The target was a four helix bundle protein from Flavobacteriia.

Target sequence: MAKIENFEDLEVWKSARILTKKVYLDFNVNKDYGFKDQIQRCSVSVMNNIAEGFCRNGDKEFHQYLKVAKASCGELKSMYYLAEDIQYINVDTAIERRLEANNLMNGIGKFMQYLRNSNKK

Starting minibinder sequence: DEIRDFLYIIYIILQDFAEELLRKGGNTELLRLVLALIDFVMDLMDIVEDDDDDDDDEERRRRRDR

Backbone model:
Amino acid sequence: MAKIENFEDLEVWKSARILTKKVYLDFNVNKDYGFKDQIQRCSVSVMNNIAEGFCRNGDKEFHQYLKVAKASCGELKSMYYLAEDIQYINVDTAIERRLEANNLMNGIGKFMQYLRNSNKK
Amino acid sequence: DEIRDFLYIIYIILQDFAEELLRKGGNTELLRLVLALIDFVMDLMDIVEDDDDDDDDEERRRRRDR
């Protein structure tokens, strides 16, 4: 298995980047700036915690950052329920985004399991 | 780990099915059922993951209390 040298090569980071772009585009023309700020920050938090955790020295630190990233996926999923309820986004797109948040959240969990198993002493 | 891996496989199957249902018919009764099943499986996965995290936290607490 190839050694990961850069956070840009992590599948979870790549997925977070793609999802973050979709979140920004979903609300691009929306004028509720408080809502936009919150949901966009939430999605960026996933990306940045993965990257920051990778750059830390030590698997325990990386694990903690990944836990925060995973929690931010849950917050993002929660906000797409709200966005649907207040009709800021159509129902089908909201469902799709929640499914994508699921995949990212569980992908991070799988990666955390991998790291735990690889580095146990 | 085996339980987590099994649940993850079930999760993947359900997610793929939900995505297919969404593409073909949108928000149908069947899609809503599958979404509920996905959430249930994710709750089970969270329970298993929390047990792993709790074990690590207990080990760290025991070391500090030593």
């Amino acid at each position: 298995m190839a050694k990961i040298e850069n956070f840009e090569d992590l599948e979870v980071w790549k997925s977070a980047r793609i999802l973050t772009k979709k979140v920004y585009l979903d609300f691009n023309v929306n004028k509720d700036y408080g809502f936009k700020d919150q949901i966009q920050r939430c999605s960026v938090s996933v990306m940045n915690n993965i990257a920051e955790g990778f750059c830390r020295n030590g698997d325990k630190e990386f694990h903690q950052y990944l836990k925060v990233a995973k929690a931010s996926c849950g917050e993002l999923k929660s906000m797409y329920y709200l966005a649907e309820d207040i009709q800021y986004i159509n129902v089908d797109t909201a469902i799709e985004r929640r499914l994508e948040a699921n995949n990212l959240m569980n992908g991070i969990g799988k990666f955390m399991q991998y790291l735990r198993n690889s580095n146990k002493k | 780990d085996e339980i987590r891996d099994f649940l993850y496989i079930i999760y993947i199957i359900l997610q793929d099915f939900a995505e297919e249902l969404l593409r073909k018919g949108g928000n149908t009764e069947l899609l809503r059922l599958v979404l509920a099943l996905i959430d249930f499986v994710m709750d089970l996965m969270d329970i298993v993951e929390d047990d792993d995290d709790d074990d690590d936290d207990e080990e760290r607490r025991r070391r500090r209390d030593r």

All structures and binding changes described here were computed predictions, not experimental observations.

## Mutant 1

Ile38Thr, Asp39Gly, Glu49Phe and Asp56Ser were introduced into the binder. Asp39 and Glu49 had formed salt bridges with target Lys77 and Lys70, Ile38 had grazed target Leu99 and Asn102, and Asp56 had lacked a steady partner. If these substitutions were made, binding would probably be severely compromised. No reliable pose emerged, perhaps because the salt bridges were removed and glycine loosened the second helix.

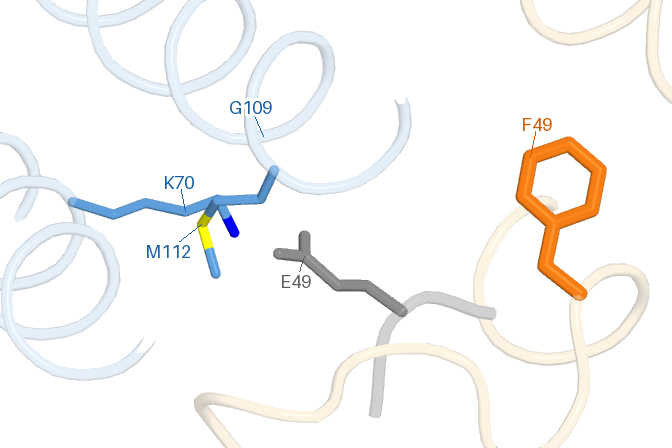
Glu49Phe overlaid on the parent pose near target Lys70, Gly109 and Met112, with the old side chain gray, the new one orange and target residues blue. Dashes in these pictures mark polar contacts in a single prediction; some don't hold up in repeat predictions, and the text doesn't count them.

## Mutant 2

Leu22Phe changed a first-helix residue that had packed against target Asp92, Ile95 and Glu96. The prediction for Leu22Phe: a far worse binder. It could not be placed with confidence. A bulkier, wholly nonpolar ring may have fitted poorly beside the target's carboxylates.

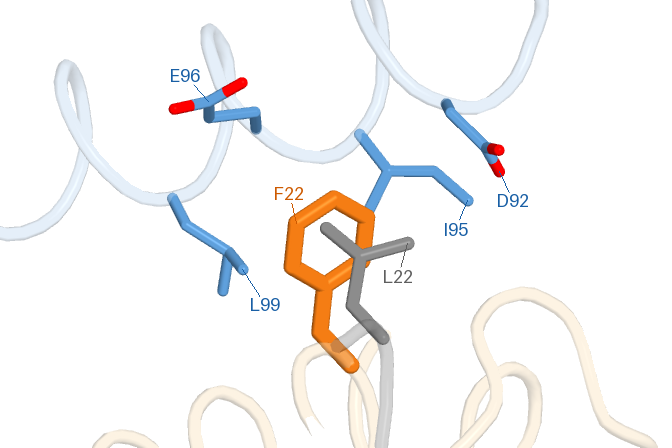
Leu22Phe with target Asp92, Ile95, Glu96 and Leu99.

## Mutant 3

Met45Gln replaced a second-helix residue that had only brushed target Asn106. The variant seemed, in the model, to bind more strongly than the parent sequence, and took its place. Gln45 hydrogen-bonded to target Asn106, while binder Tyr8 lost its packing there and Tyr11 its hydrogen bond. An amide probably suited this polar partner better than methionine did.

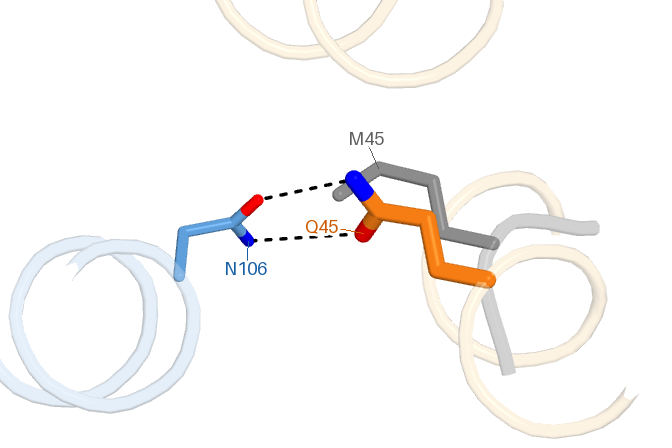
Met45Gln with target Asn106.

## Mutant 4

Asp53Glu lengthened a side chain that had formed salt bridges with target Lys67 and Arg116. The computed estimate was that binding stayed about the same, so the parent sequence was kept. Glu53 paired with and packed against Lys67 alone, and that packing may have offset the loss of Arg116.

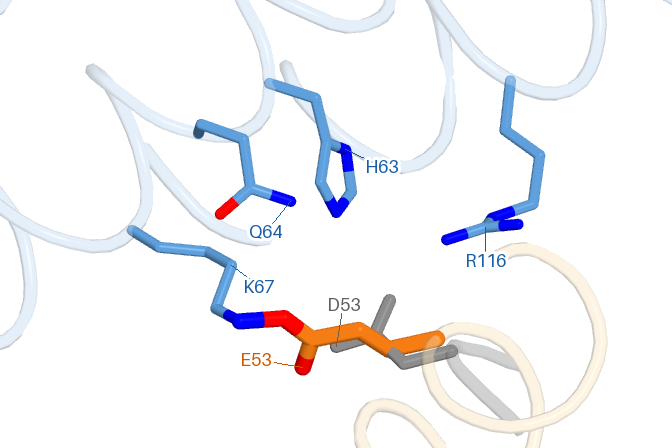
Asp53Glu with target His63, Lys67 and Arg116.

## Mutant 5

Asp1Glu, Ala18Pro and Leu22Ile came together. Asp1 had skimmed target Gln113, Ala18 had rested on target Leu99, and Leu22 on target Asp92, Ile95 and Glu96. Were these substitutions made, predicted binding would suffer greatly. No dependable pose was found. Proline, which cannot donate a backbone hydrogen bond, may have disrupted the first helix.

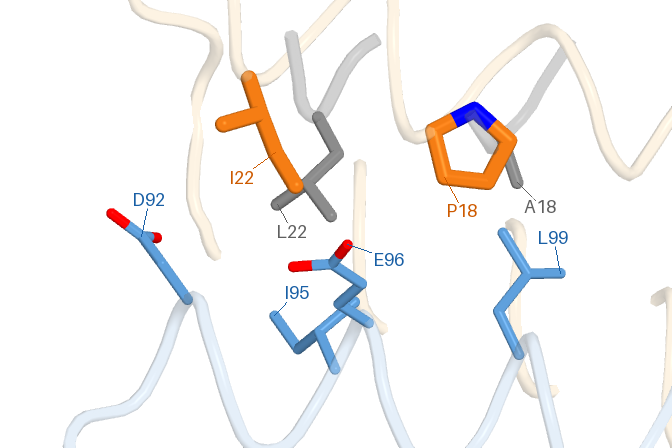
Leu22Ile and Ala18Pro with target Asp92, Ile95, Glu96 and Leu99.

## Mutant 6

Gln45Glu put a charge on the side chain that had hydrogen-bonded to target Asn106. The forecast for Gln45Glu: a worse binder. The hydrogen bond survived and binder Tyr8 regained its packing on Asn106, so the contacts did not explain the decline. Partly burying a carboxylate may have been costly.

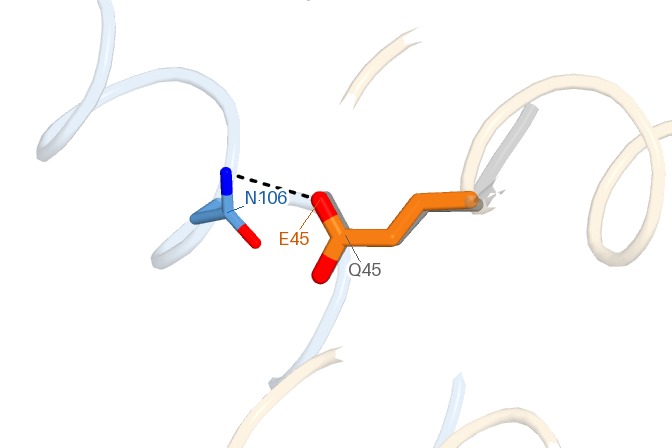
Gln45Glu with target Asn106.

## Mutant 7

Arg4Lys, Gln15Ser and Glu19Lys altered the first helix. Arg4 had packed on target Gln113, Gln15 had packed on and hydrogen-bonded to target Leu99 and Asn103, and Glu19 had also bonded to Asn103. The mutant appeared to bind far less strongly than the parent sequence in the prediction. Lys4 stayed on Gln113, near the like charge of target Arg116, but Ser15 kept only the Asn103 bond and Lys19 made only glancing contact. The thinner polar network was a plausible cause.

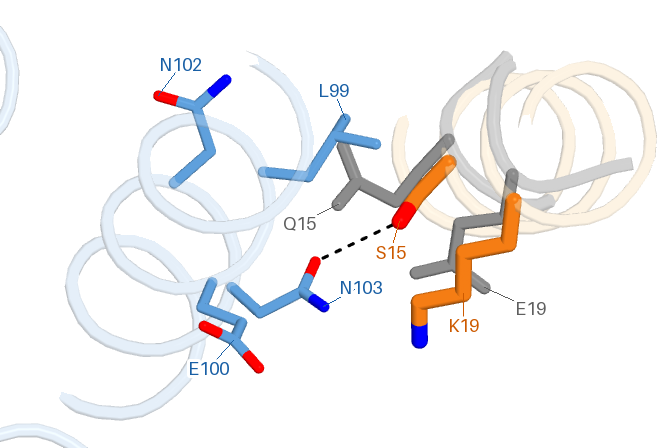
Gln15Ser and Glu19Lys with target Leu99, Asn102 and Asn103.

## Mutant 8

Gly26Asn, Asn27Tyr and Leu31Trp changed the loop and early second helix. Gly26 had grazed target Asp92, Asn27 had lain against target Val91 and Ile95, and Leu31 against Ile95. The expectation was that they greatly weakened binding. The pose became uncertain, possibly because the large rings crowded Ile95 or the turn needed glycine.

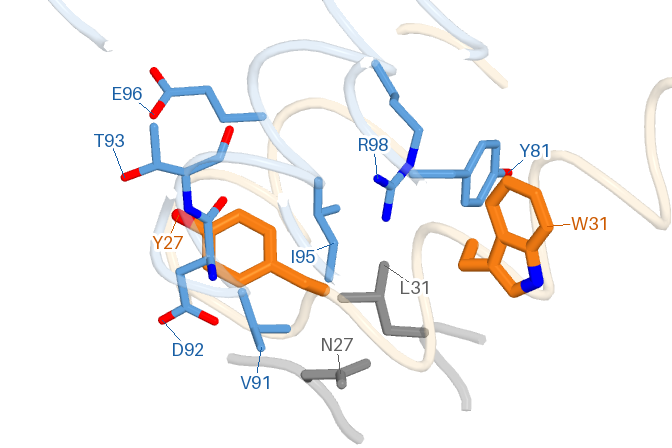
Leu31Trp and Asn27Tyr overlaid on the parent pose near target Val91, Asp92, Ile95 and Arg98.

## Mutant 9

Leu22His, Thr28Arg, Leu35Met and Asp54Ala were combined. Leu22 had touched target Asp92, Ile95 and Glu96, and Leu35 target Ile95 and Leu99; Thr28 and Asp54 had no steady partners. With these substitutions, binding would probably be improved, the model indicated, and the mutant became the parent sequence.

His22 kept leucine's contacts, added Leu99 and hydrogen-bonded to the Asp92 backbone. Met35 packed as before, Arg28 brushed target Val91, and Ala54 stayed clear. Elsewhere, binder Glu49 gained packing on target Met112, while binder Gln15 and Ala18 lost theirs on Leu99. A ring able to both pack and donate a hydrogen bond may have suited this partly polar patch, though its share could not be separated.

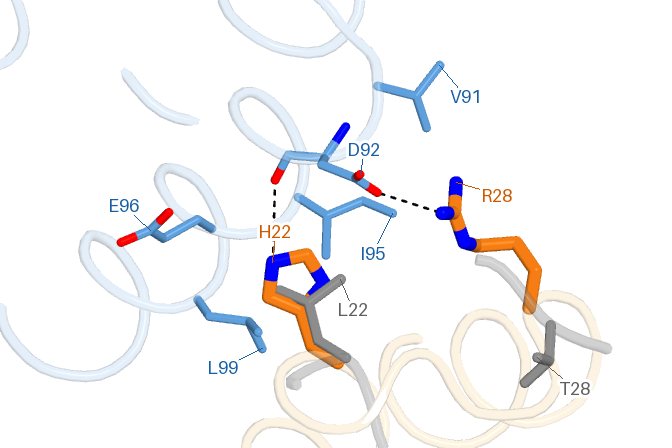
Leu22His and Thr28Arg with target Val91, Asp92, Ile95, Glu96 and Leu99.

## Mutant 10

This mutant carried Tyr11Phe, Gln15Met, Arg28Met and Asp39Thr. Tyr11 had packed on target Asn102 and Asn106 and hydrogen-bonded to Asn102 and Asn103. On the target, Gln15 had bonded to the Leu99 backbone, Arg28 had brushed Val91, and Asp39 had paired with Lys77. The predicted result: a worse binder. Phe11 and Met15 only packed, Met28 reached target Ile95, and Thr39 reduced the salt bridge to a hydrogen bond. Some of these polar losses probably outweighed the added packing.

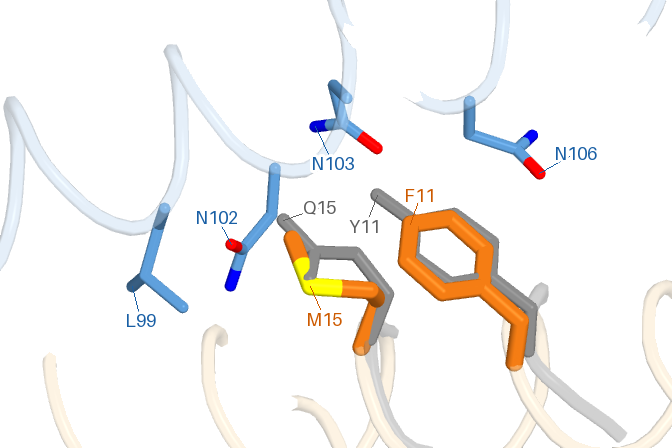
Tyr11Phe and Gln15Met with target Leu99, Asn102, Asn103 and Asn106.

## Mutant 11

Arg4Lys was tried alone, where arginine had packed on target Gln113 close to target Arg116. As modelled, it seemed to bind about as strongly as the parent sequence, which was retained. Lysine kept both the packing and the like charge, suggesting that the trouble in mutant 7 lay at binder position 15 or 19.

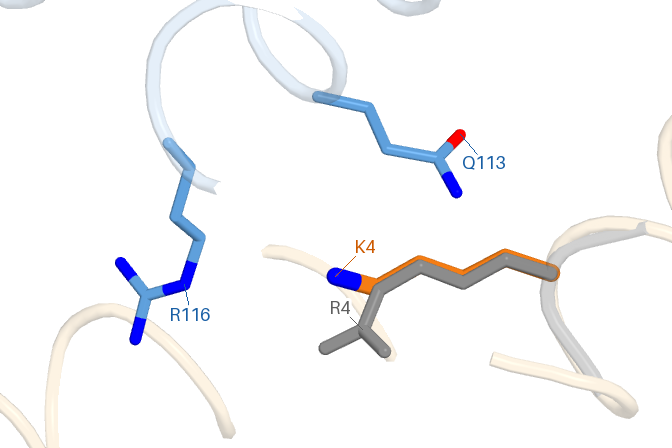
Arg4Lys with target Gln113 and Arg116.

## Mutant 12

Glu2Pro, Tyr11Phe and Asp56Glu were made together. Glu2 had no steady partner, Tyr11 had engaged target Asn102, Asn103 and Asn106, and Asp56 had paired with target Arg116. The model's guess was that binding was essentially unchanged, and the parent sequence stood. Phe11 kept the packing without the hydrogen bonds, and Glu56 preserved the salt bridge. Pro2 made no contact and was probably tolerated because it began the helix.

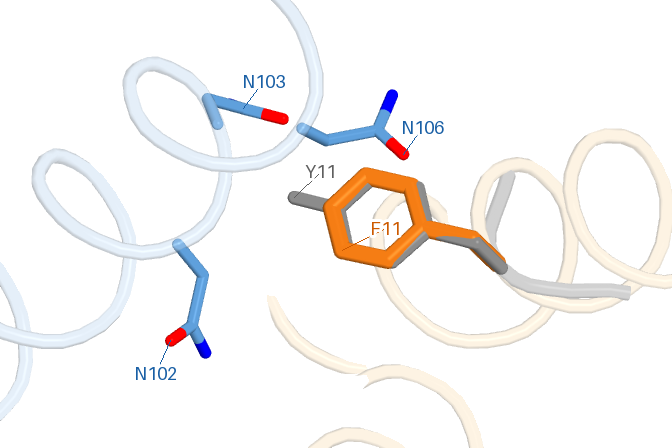
Tyr11Phe with target Asn102, Asn103 and Asn106.

## Mutant 13

Gln45Thr shortened the binder's hydrogen-bond partner for target Asn106. If it were made, binding would be expected to weaken. Thr45 had no lasting contact with the target, presumably because it could not span the gap.

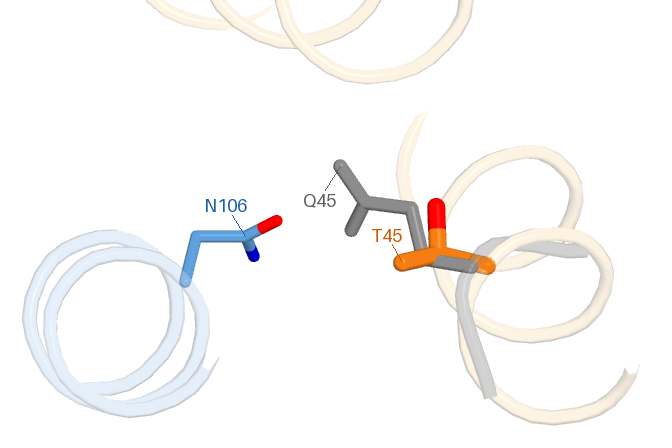
Gln45Thr with target Asn106.

## Mutant 14

Arg4His, Gln15Arg, Met42Ile and Glu49Phe spanned both helices. On the target, Arg4 had touched Gln113, Gln15 Leu99 and Asn103, and Met42 Asn102 and Met105; Glu49 had paired with Lys70 and packed on Met112. The computed verdict: a far worse binder. His4 stayed on Gln113 and Phe49 packed widely, on target His63, Lys67, Met112 and Arg116. However, the Lys70 salt bridge, Met105 packing and Leu99 backbone bond disappeared, and the new packing apparently could not compensate.

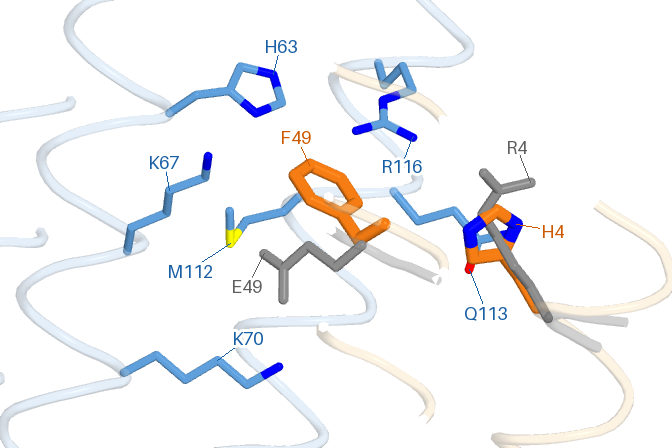
Glu49Phe and Arg4His with target His63, Lys67, Lys70, Met112, Gln113 and Arg116.

## Mutant 15

Tyr8Asn, Gln15Phe, Glu19His and Leu31Trp came as a set. On the target, Tyr8 had packed on Asn106 and Lys110, Gln15 had engaged Leu99 and Asn103, Glu19 had bonded to Asn103, and Leu31 had touched Ile95. Predicted binding appeared much weaker than that of the parent sequence. No credible pose remained. Losing the ring at position 8, disturbing the polar network or crowding Ile95 could each have contributed.

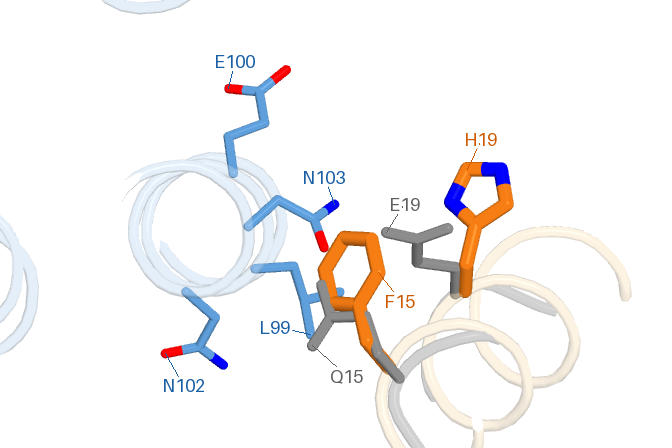
Gln15Phe and Glu19His overlaid on the parent pose near target Leu99, Asn102 and Asn103.

## Mutant 16

Tyr8Phe, Ile12Asp and Met42Leu were introduced. Tyr8 had lain on target Asn106 and Lys110, Met42 on target Asn102 and Met105, and Ile12 had lacked a steady partner. The prediction was that they strengthened binding, and this became the parent sequence. Phe8 extended its packing to target Gly109 and Gln113, Asp12 formed a salt bridge with Lys110, and Leu42 added Asn106. Closer packing and the new charge pair may both have helped, but no substitution was tested alone.

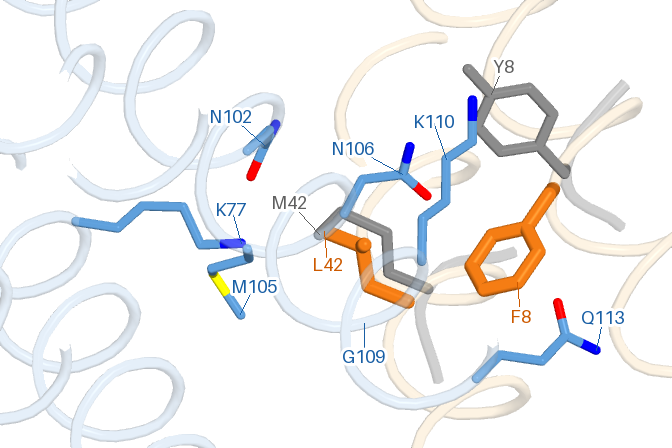
Tyr8Phe and Met42Leu with target Asn102, Met105, Asn106, Gly109, Lys110 and Gln113.

## Mutant 17

Tyr11Phe by itself removed the hydroxyl from a residue that had hydrogen-bonded to target Asn102 and Asn103 and packed on Asn102 and Asn106. If it were made, predicted binding would be practically untouched, so the parent sequence remained. Phe11 packed on all three asparagines, suggesting that the ring mattered more than the hydroxyl.

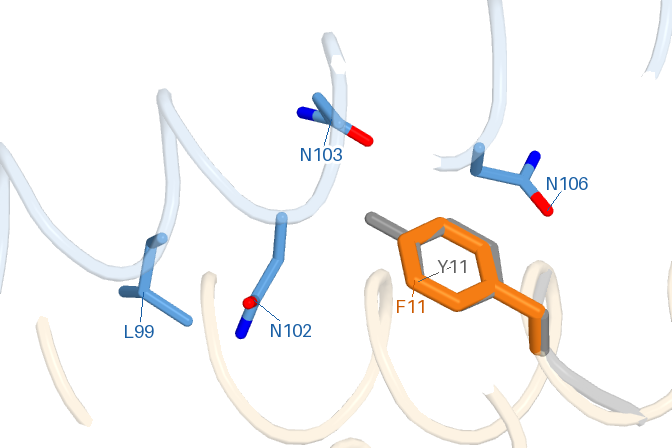
Tyr11Phe with target Leu99, Asn102, Asn103 and Asn106.

## Mutant 18

Arg4Leu, Tyr11Ser, Met35Ile and Asp56Tyr were combined. On the target, Arg4 had touched Gln113, Tyr11 the three asparagines, and Met35 Ile95 and Leu99, while Asp56 had paired with Arg116. The modelled outcome: a far worse binder. Leu4 stayed on Gln113, but Ser11 only hydrogen-bonded to Asn106, Ile35 lost Ile95, and Tyr56 gave up the salt bridge. Binder Gln15 and Glu19 also lost their bonds to target Asn103. Removing the central ring probably contributed.

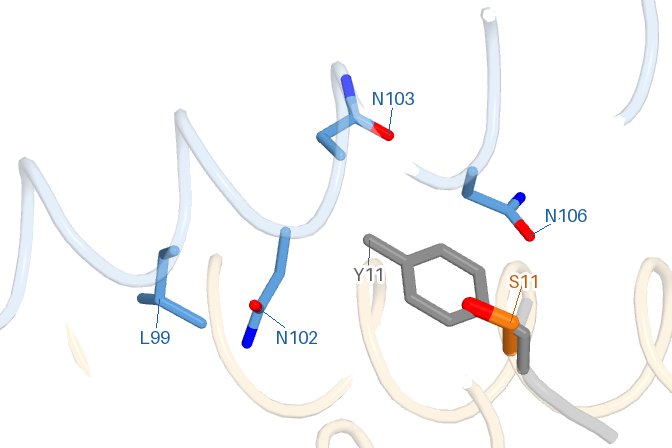
Tyr11Ser with target Leu99, Asn102, Asn103 and Asn106.

## What the predictions favored

The best design was mutant 16, predicted to bind far better than the starting sequence and with a confidently modelled interface. It carried Tyr8Phe, Ile12Asp, Leu22His, Thr28Arg, Leu35Met, Met42Leu, Met45Gln and Asp54Ala.

Final sequence: DEIRDFLFIIYDILQDFAEELHRKGGNRELLRLVMALIDFVLDLQDIVEDDDDADDDEERRRRRDR

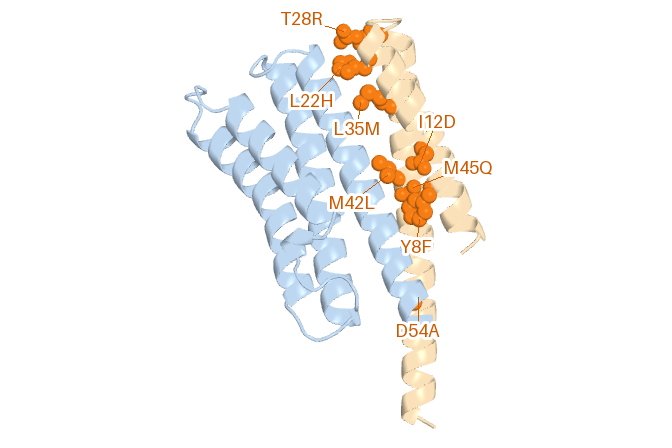
The final complex, with the target pale blue, the binder pale orange and side chains that differ from the start as orange spheres.

At the center, the predictions favored aromatic rings at binder positions 8 and 11 and leucine at 42, covering the target from Asn102 to Gln113. Binder Gln15 and Glu19 supplied hydrogen bonds to target Asn103. Position 45 preferred a long, neutral amide for target Asn106, the only gain traced to a single substitution. Around target Ile95 and Leu99, the favored binder residues were His22, Leu31 and Met35, with Arg28 pairing with target Asp92.

The target's basic residues were matched by binder acids: Asp12 for Lys110, Asp39 for Lys77, Asp46 and Glu49 for Lys70, and Asp50 through Asp57 for Lys60, Lys67 and Arg116.

The predictions argued against phenylalanine at binder position 22 and glutamate or threonine at 45. On weaker evidence, from combined substitutions, they also disfavored proline in mid-helix, tryptophan at 31, losing the ring at 8 or 11, replacing Gln15, and removing the acids at 39 and 49.